The target is the bacterial protein ApaG: MSRPSVSITIEPAFMEEHSAPEKQHYLFSYTITIENLGDEAFQLLERNWIITDGNGESNEVHGPGVVGEQPVIEPNESYQYTSSAAFATPIGFMEGHYLMQTASGAQFDAPIPAFRLALPCSVN

The starting binder is a nanobody: EVQLVESGGGLVQPGRSLTLSCAASGFTFTISSMGWYRQAPGKQRELVAAINVLNINYADSVKGRFTISRDNAKNSIYLQMNSLRPEDTALYYCAAGRVDFAPSYWGQGTQVTVSS

In silico complex, binder last:
């Protein structure tokens, strides 16, 4: 089943000035743009993240909203936010989904495609 | 393991101020955000303020009265609470998280009571 009504794009970046590699603290930002390509407004209720470290261990994080908000995204509009994540390894991955609710009250998951967080010189 | 220790709670009169402190120790290298939550008796725990390197988030009920700040050298955050009201009475918890503002670690809490 395709989900043609939502586009999710992610731009990660290493935050060198806020990281401490000598202490195994690698901080990354990620900017997410959520675009409503459908004809009905929806509200972001919750997000769920699966975070995988460079050693392959995974953690799940769940909670209401994003950055303290539960935005309503109108047809043909987008919502953009930037947040951060900390890793003990210089490479890691995030993926997950948002729980959305349409104006009519139907709920659906909008998948967040897996994306890599890595130092500029660490490529796989 | 991350450990969070709160201090600064107490009994104050309405309209007065308090400063709460929280120090993080242990495996702090996985912390990206820290914040304050509060829970009054019989109520659910609610966000008060949270901070990471990019953003500060406040609950609507405290905007303009409370200020969160961070001292990176001490792995500590502070909550300056001005113009305190009886409805601010609660157990205040420090929290820290790895991603977004999602808390993964909690302190034991410090009591704030606003009463004449």
């Amino acid at each position: 089943m395709s989900r043609p009504s939502v586009s999710i794009t992610i731009e990660p970046a290493f935050m060198e000035e806020h990281s401490a590699p000598e202490k195994q603290h690698y901080l990354f930002s990620y900017t997410i743009t959520i675009e409503n390509l459908g004809d009905e407004a929806f509200q972001l209720l919750e997000r769920n993240w699966i975070i995988t470290d460079g050693n392959g261990e995974s953690n799940e994080v769940h909670g209401p909203g994003v950055v303290g908000e539960q935005p309503v995204i109108e047809p043909n509009e987008s919502y953009q936010y930037t947040s951060s994540a900390a890793f003990a390894t210089p490479i890691g991955f995030m993926e997950g989904h948002y729980l959305m609710q349409t104006a009519s009250g139907a709920q659906f998951d909008a998948p967040i495609p897996a994306f890599r967080l890595a130092l500029p010189c660490s490529v796989n | 393991e991350v450990q969070l220790v709160e201090s600064g709670g107490g009994l104050v009169q309405p309209g007065r101020s308090l400063t709460l402190s929280c120090a993080a120790s242990g495996f702090t290298f996985t912390i990206s955000s820290m914040g304050w939550y509060r829970q009054a008796p019989g109520k659910q725990r609610e966000l008060v303020a949270a901070i990471n390197v990019l953003n500060i988030n406040y609950a609507d009920s405290v905007k303009g009265r409370f200020t969160i700040s961070r001292d990176n050298a001490k792995n500590s955050i502070y909550l300056q609470m001005n113009s305190l009201r009886p409805e601010d009475t609660a157990l205040y918890y420090c929290a820290a998280g790895r991603v977004d503002f999602a808390p993964s670690y909690w302190g034991q809490g410090t009591q704030v009571t606003v009463s004449s």

Residues are numbered sequentially along each chain, without an antibody numbering scheme. The site is made largely of ApaG strands. In the binder's CDR3, R98 and D100 form backbone hydrogen bonds with target A86 and S84, while V99 and F101 meet nonpolar side chains. CDR2 lies against target M15, H18, T82 and S83, and CDR1 reaches target H25 and A85. All structures and binding changes here are computed predictions, with no measurement to confirm them.

Problem: Round 1 makes T30->S and S32->A in CDR1. How does binding respond?

Solution: The pair is predicted to weaken binding, so the starting sequence remains the working design. Losing a methyl at position 30 and a hydroxyl at 32 removes a faint contact with target A86 and the packing against target A85. Neither edit can be blamed alone.

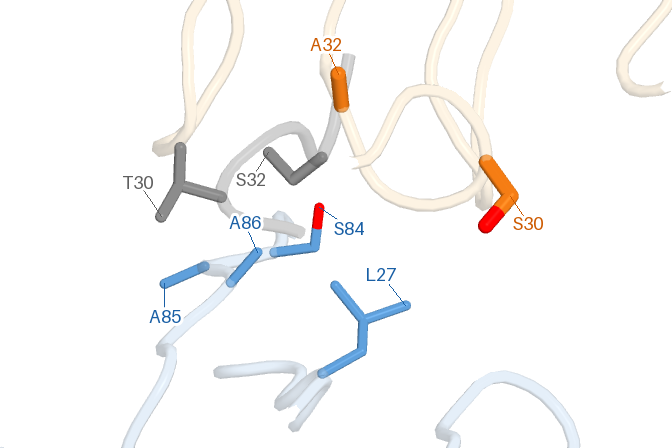
T30->S and S32->A near target A85 and A86, with old side chains gray, new ones orange and target residues blue. These views use one predicted model apiece and draw its polar contacts as dashes; some don't hold up in repeat predictions, and the text doesn't count them.

Problem: What follows from S32->I in CDR1 with A102->V in CDR3?

Solution: Predicted binding is far weaker, and both are dropped. Branched side chains replace small ones near target A85, R47 and V61. Crowding is possible, but no reliable pose emerges to show it.

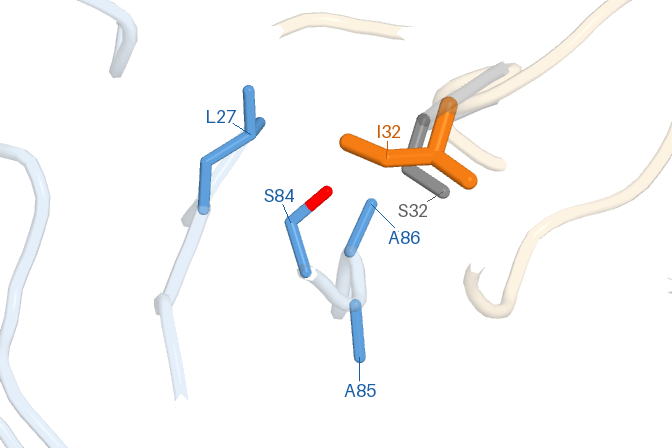
S32->I beside target L27, A85 and A86.

Problem: How does S32->V fare alone?

Solution: It comes out behind in the prediction, so serine stays. Valine touches target L27 and A86 as well as A85, but binder R98 loses a hydrogen bond to target A86, and binder D100 loses its bond to target S83. Despite new bonds elsewhere, the bulk may unsettle CDR3.

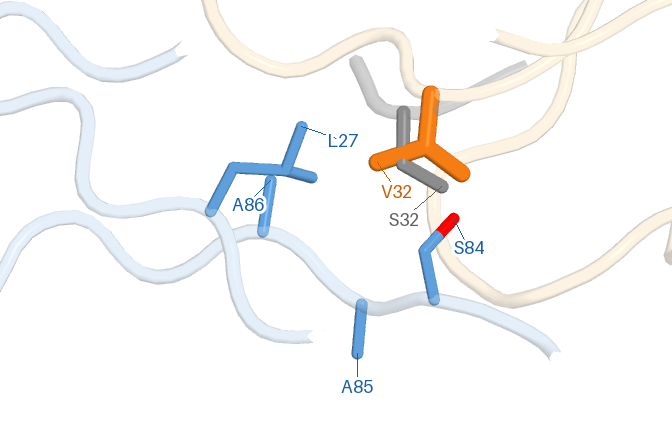
S32->V with target L27, A85 and A86.

Problem: Round 4 shortens a CDR3 side chain with R98->S. What happens?

Solution: Predicted binding is about the same, and arginine is retained. Serine gives up the salt bridge to target D53 and the hydrogen bond to target N59 but preserves backbone pairing with target A86. This suggests that the backbone matters more here than the charge.

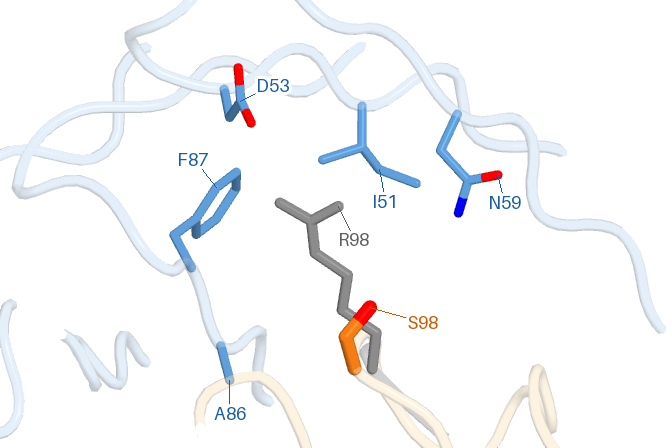
R98->S near target D53, N59 and A86.

Problem: What is the effect of S32->Y in CDR1 with L54->Q in CDR2?

Solution: The predicted effect is strongly negative, and neither is kept. S32 had rested on target A85, and L54 on target M15, T82 and S83. The variant cannot be placed with confidence, so contacts cannot explain the loss.

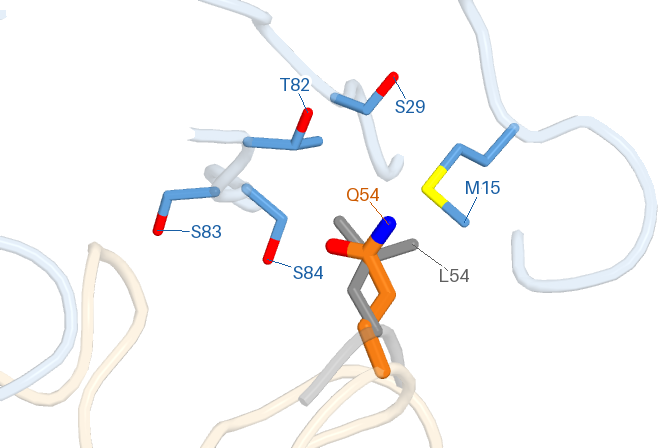
L54->Q among target M15, T82, S83 and S84.

Problem: D100->I removes a charge from CDR3. Which way does binding move?

Solution: The variant is predicted to bind more weakly and is discarded. Aspartate forms a salt bridge with target R47, a hydrogen bond with target S83 and backbone pairing with target S84. Isoleucine manages only a backbone hydrogen bond to that arginine, and probably leaves these polar partners poorly satisfied.

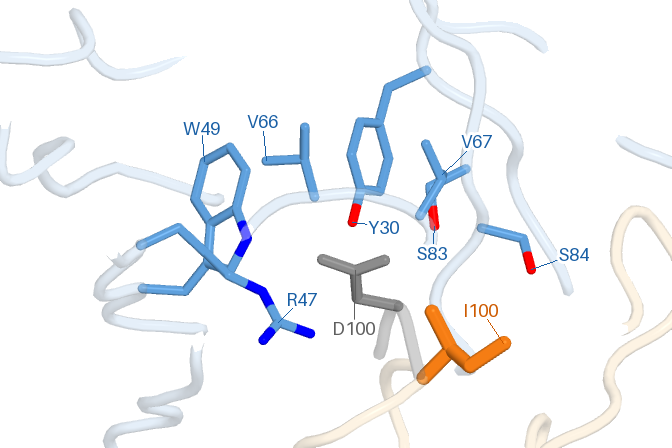
D100->I near target R47, W49, S83 and S84.

Problem: Round 7 places N57->I in CDR2. What is the result?

Solution: It is predicted to strengthen binding and joins the working design. Asparagine only grazes target V67 and G68, whereas isoleucine settles against that valine. A nonpolar side chain seems the better match for this loop.

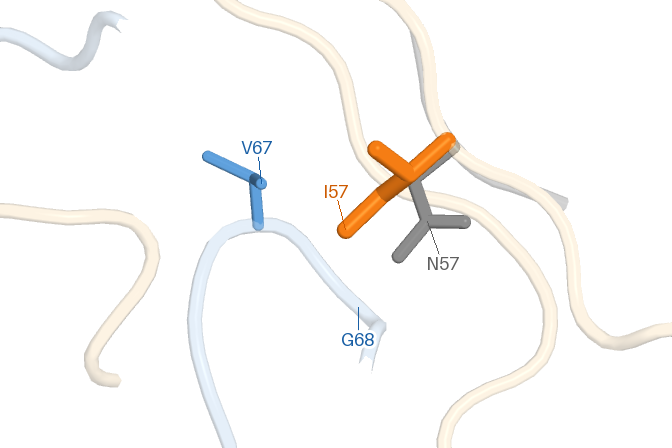
N57->I beside target V67 and G68.

Problem: With I57 in place, what do L54->Q and R98->Y do?

Solution: Predicted binding is stronger, and both are carried forward. Glutamine leaves target M15, keeps target S83, and adds contact with target T82 and a hydrogen bond to target S84. Tyrosine maintains the backbone pairing with target A86. An amide plausibly suits this hydroxyl-rich strand, though the gain belongs to the pair.

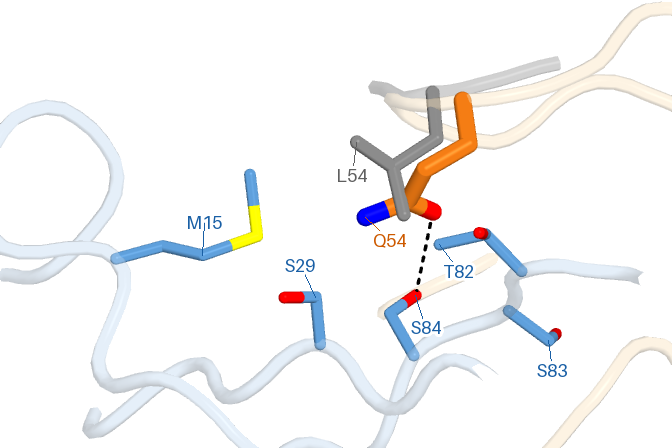
L54->Q with target M15, T82, S83 and S84.

Problem: How does the working design take S32->L?

Solution: The predicted effect is negative, and serine remains. Leucine loses target A85 without finding a lasting partner, while binder Q54 loses its contacts with target T82 and S84. The larger residue may displace neighbouring CDR2.

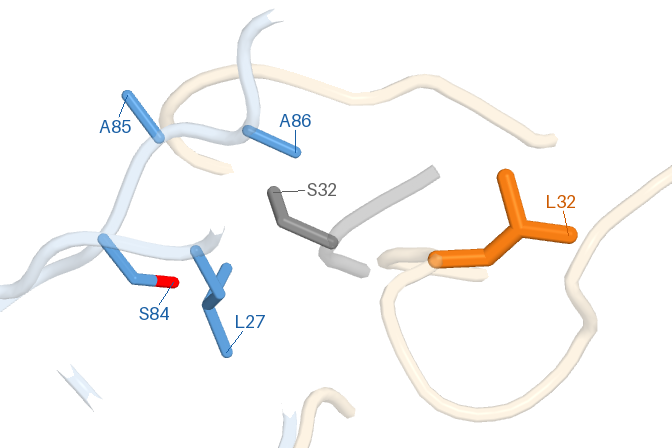
S32->L near target L27, S84 and A85.

Problem: Round 10 combines Y98->M and A102->L. Where does it land?

Solution: It comes out behind in the prediction and is set aside. Methionine keeps the backbone pairing and adds target F87, while leucine reaches beyond target V61 to R47 and H62. These added contacts do not explain the decline.

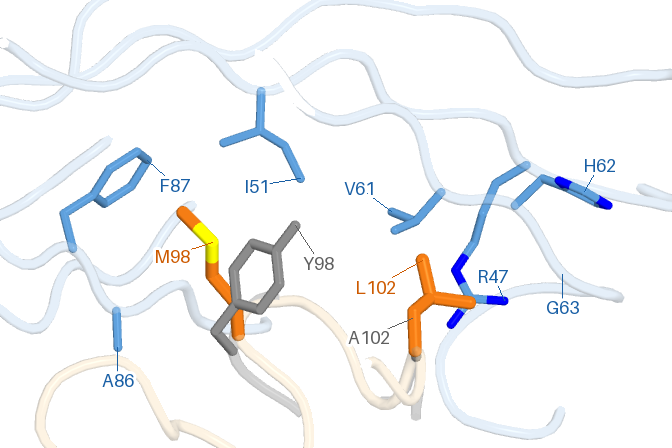
Y98->M and A102->L with target R47, V61, H62, A86 and F87.

Problem: What does D100->W do?

Solution: It is predicted to weaken binding greatly, so aspartate stays. No dependable pose is found. A bulky, uncharged ring presumably cannot replace the carboxylate's bonds to target R47, W49 and S83.

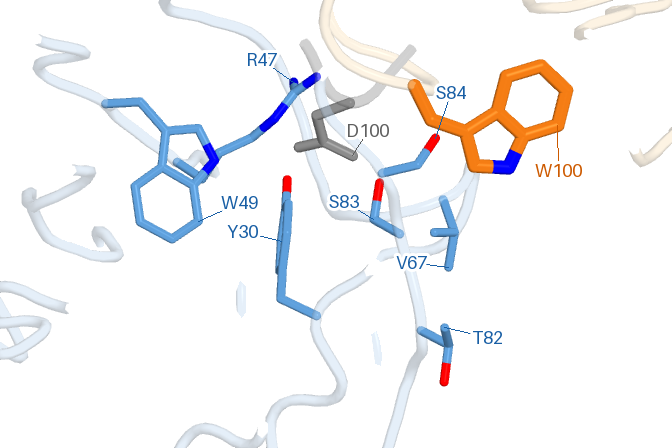
D100->W among target R47, W49 and S83.

Problem: Round 12 pairs S32->A with Y98->M. What is expected?

Solution: Predicted binding is weaker, and the pair is dropped. Methionine holds the backbone bond to target A86, but alanine loses target A85. As in round 1, binder F29 yields target H25 to binder T28 and I31, hinting that the serine helps position CDR1.

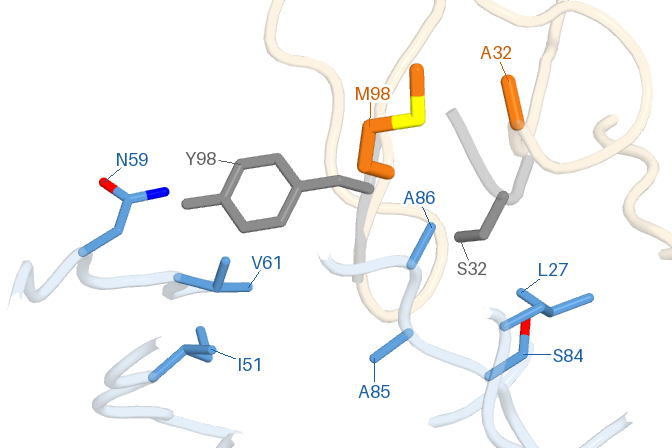
S32->A and Y98->M near target I51, A85 and A86.

Problem: I31->H and N55->F add rings to CDR1 and CDR2. How do they fare?

Solution: This design is predicted to bind more weakly and is not adopted. Both original residues sit at the interface's fringe. Histidine now contacts target H18, S19 and H25, and phenylalanine meets target T82. However, binder F29 loses target H25 and binder Q54 loses target T82, so the new contacts may come at the expense of better ones.

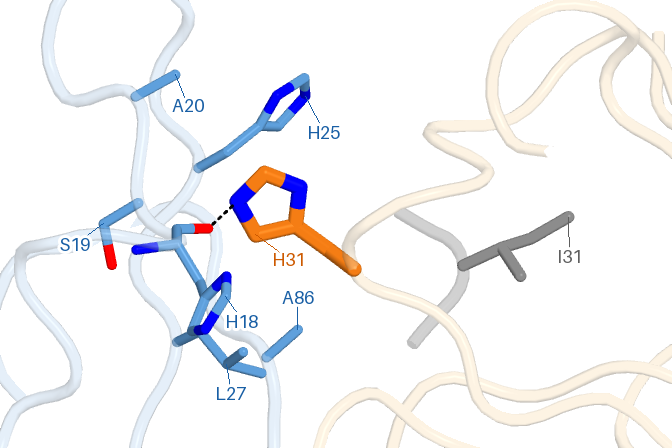
I31->H near target H18, S19 and H25, with the old binder overlaid on the new pose.

Problem: What comes of the adjacent edits V99->I and D100->T?

Solution: They come out far behind in the prediction, and neither survives. V99 had fitted against target I51, A85 and M94, and neutral threonine cannot make a salt bridge to target R47. With the pose uncertain, each edit's share is unknown.

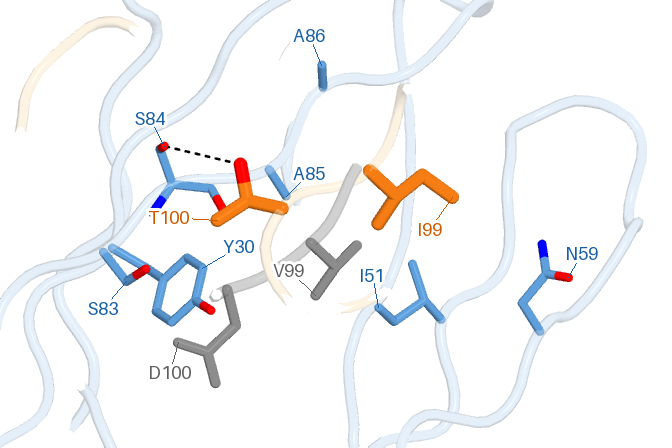
V99->I and D100->T beside target I51, S83, S84 and A85.

Problem: Round 15 tries F29->P with D100->F. How does binding change?

Solution: Predicted binding is much weaker, so the working design stands. Proline retains the backbone hydrogen bond to target H25. F100 loses aspartate's salt bridge and strand pairing and leans on target V67, which binder I57 and F101 no longer touch. Lost polar bonds and competition for that valine may both contribute.

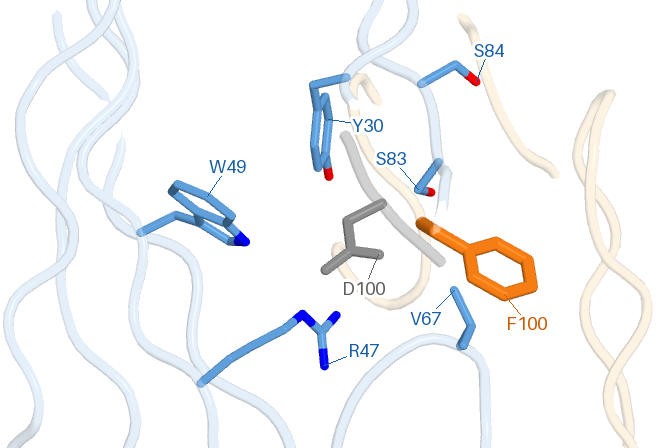
D100->F with target R47, W49, V67 and S84.

Problem: What happens when T28->P in CDR1 accompanies A102->L in CDR3?

Solution: Together they are predicted to weaken binding, and neither is kept. Threonine has no lasting partner, whereas proline rests on target H25, which binder F29 loses. Leucine again extends past target V61 to R47 and H62. The shift in CDR1 or the added bulk in CDR3 could account for the loss.

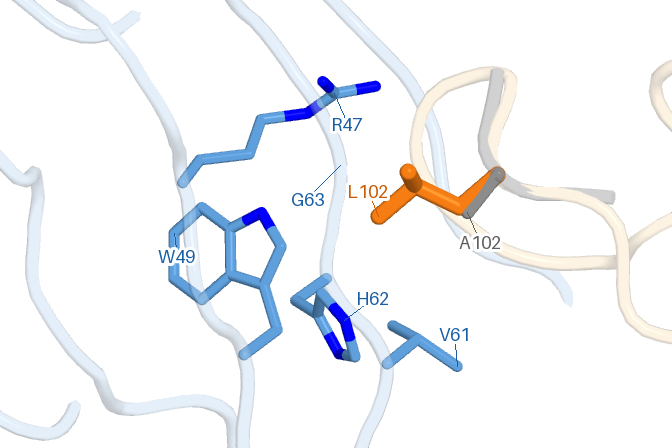
A102->L near target R47, V61 and H62.

Problem: What about N55->H with the charge-preserving D100->E?

Solution: The predicted effect is strongly negative, and both are rejected. Histidine bonds to the backbone of target T82 and touches target V67, while glutamate keeps the salt bridge and strand pairing. Yet the hydrogen bond to target S83 disappears, binder I57 leaves target V67, and binder F29 loses its bond to target H25. Length may matter alongside charge, although histidine could also be responsible.

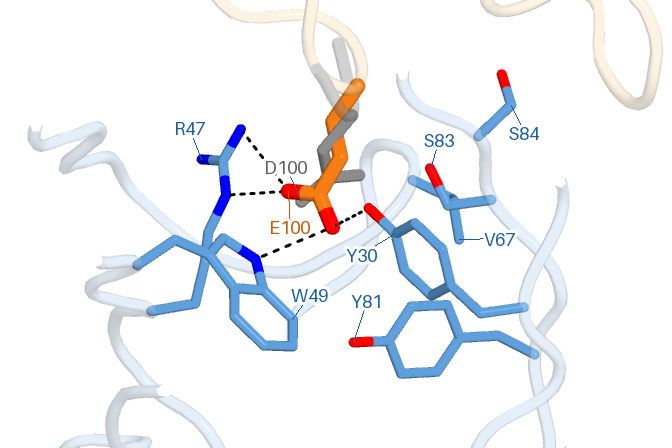
D100->E among target Y30, R47, W49, S83 and S84.

Problem: Round 18 makes Y98->M and F101->L in CDR3. Which way does it go?

Solution: It comes out ahead in the prediction, and both edits enter the working design. Methionine keeps the backbone pairing with target A86, and leucine sits against target V67 as phenylalanine did. The new contacts lie elsewhere: binder F29 meets target Q24, binder S32 meets target A86, and binder N55 bonds to the backbone of target T82. Removing two rings may let the other loops settle closer, but neither edit can be credited alone.

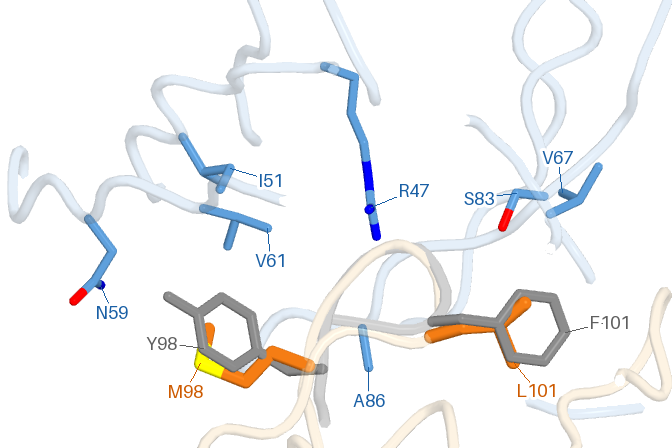
Y98->M and F101->L with target I51, V67 and A86.

Problem: With M98 and L101 in place, what does A102->L do on its own?

Solution: The variant is predicted to bind far more weakly, so alanine stays. Alanine only brushes target R47 and V61, and the leucine variant gives no trustworthy pose to compare. Every design with a larger residue here falls behind, which suggests that room is limited.

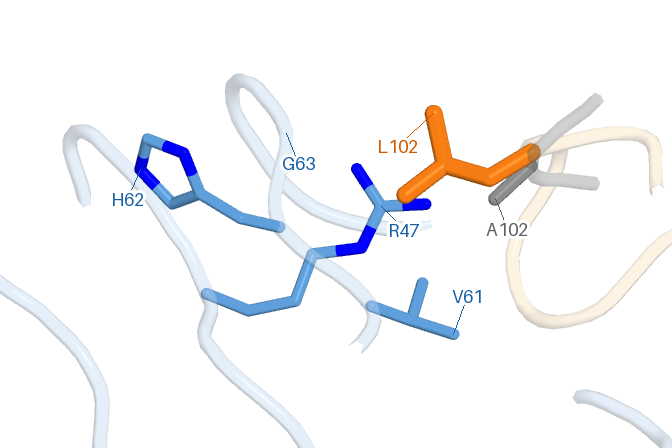
A102->L beside target R47, V61, H62 and G63.

The best design overall is that of round 18, which carries L54->Q, N57->I, R98->M and F101->L and is predicted to bind far more tightly than the start: EVQLVESGGGLVQPGRSLTLSCAASGFTFTISSMGWYRQAPGKQRELVAAINVQNIIYADSVKGRFTISRDNAKNSIYLQMNSLRPEDTALYYCAAGMVDLAPSYWGQGTQVTVSS

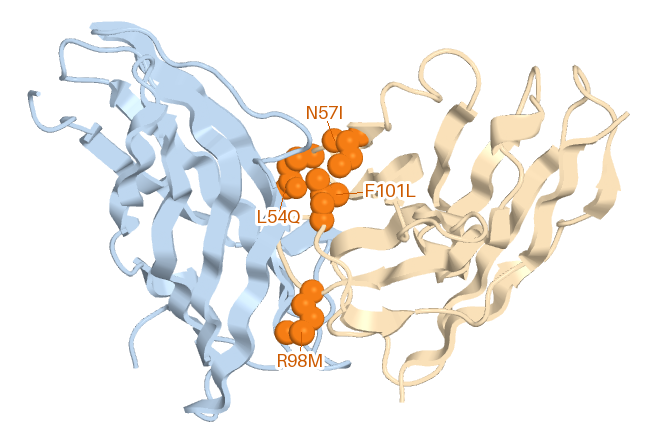
The whole final complex, with the target pale blue, the binder pale orange and the side chains that differ from the start as orange spheres.

The predictions favor a binder whose CDR3 pairs its backbone with target S84 and A86 and presents aspartate at position 100 to target R47, W49 and S83. Position 98 accepts varied side chains, all of which keep that pairing. Around this polar core, they favor medium-sized nonpolar residues: binder V99 against target I51 and A85, and binder I57 and L101 against target V67. Glutamine at 54 appears to suit the hydroxyl-rich strand from target T82 to S84, though it and L101 each arrive with a second edit. In CDR1, serine at 32 is preferred beside target A85, with binder F29 holding target H25.

The changes to avoid, by these predictions, are replacing D100 or S32, enlarging A102, and CDR1 edits that draw F29 away from target H25. Extra contacts alone are no sign of stronger predicted binding.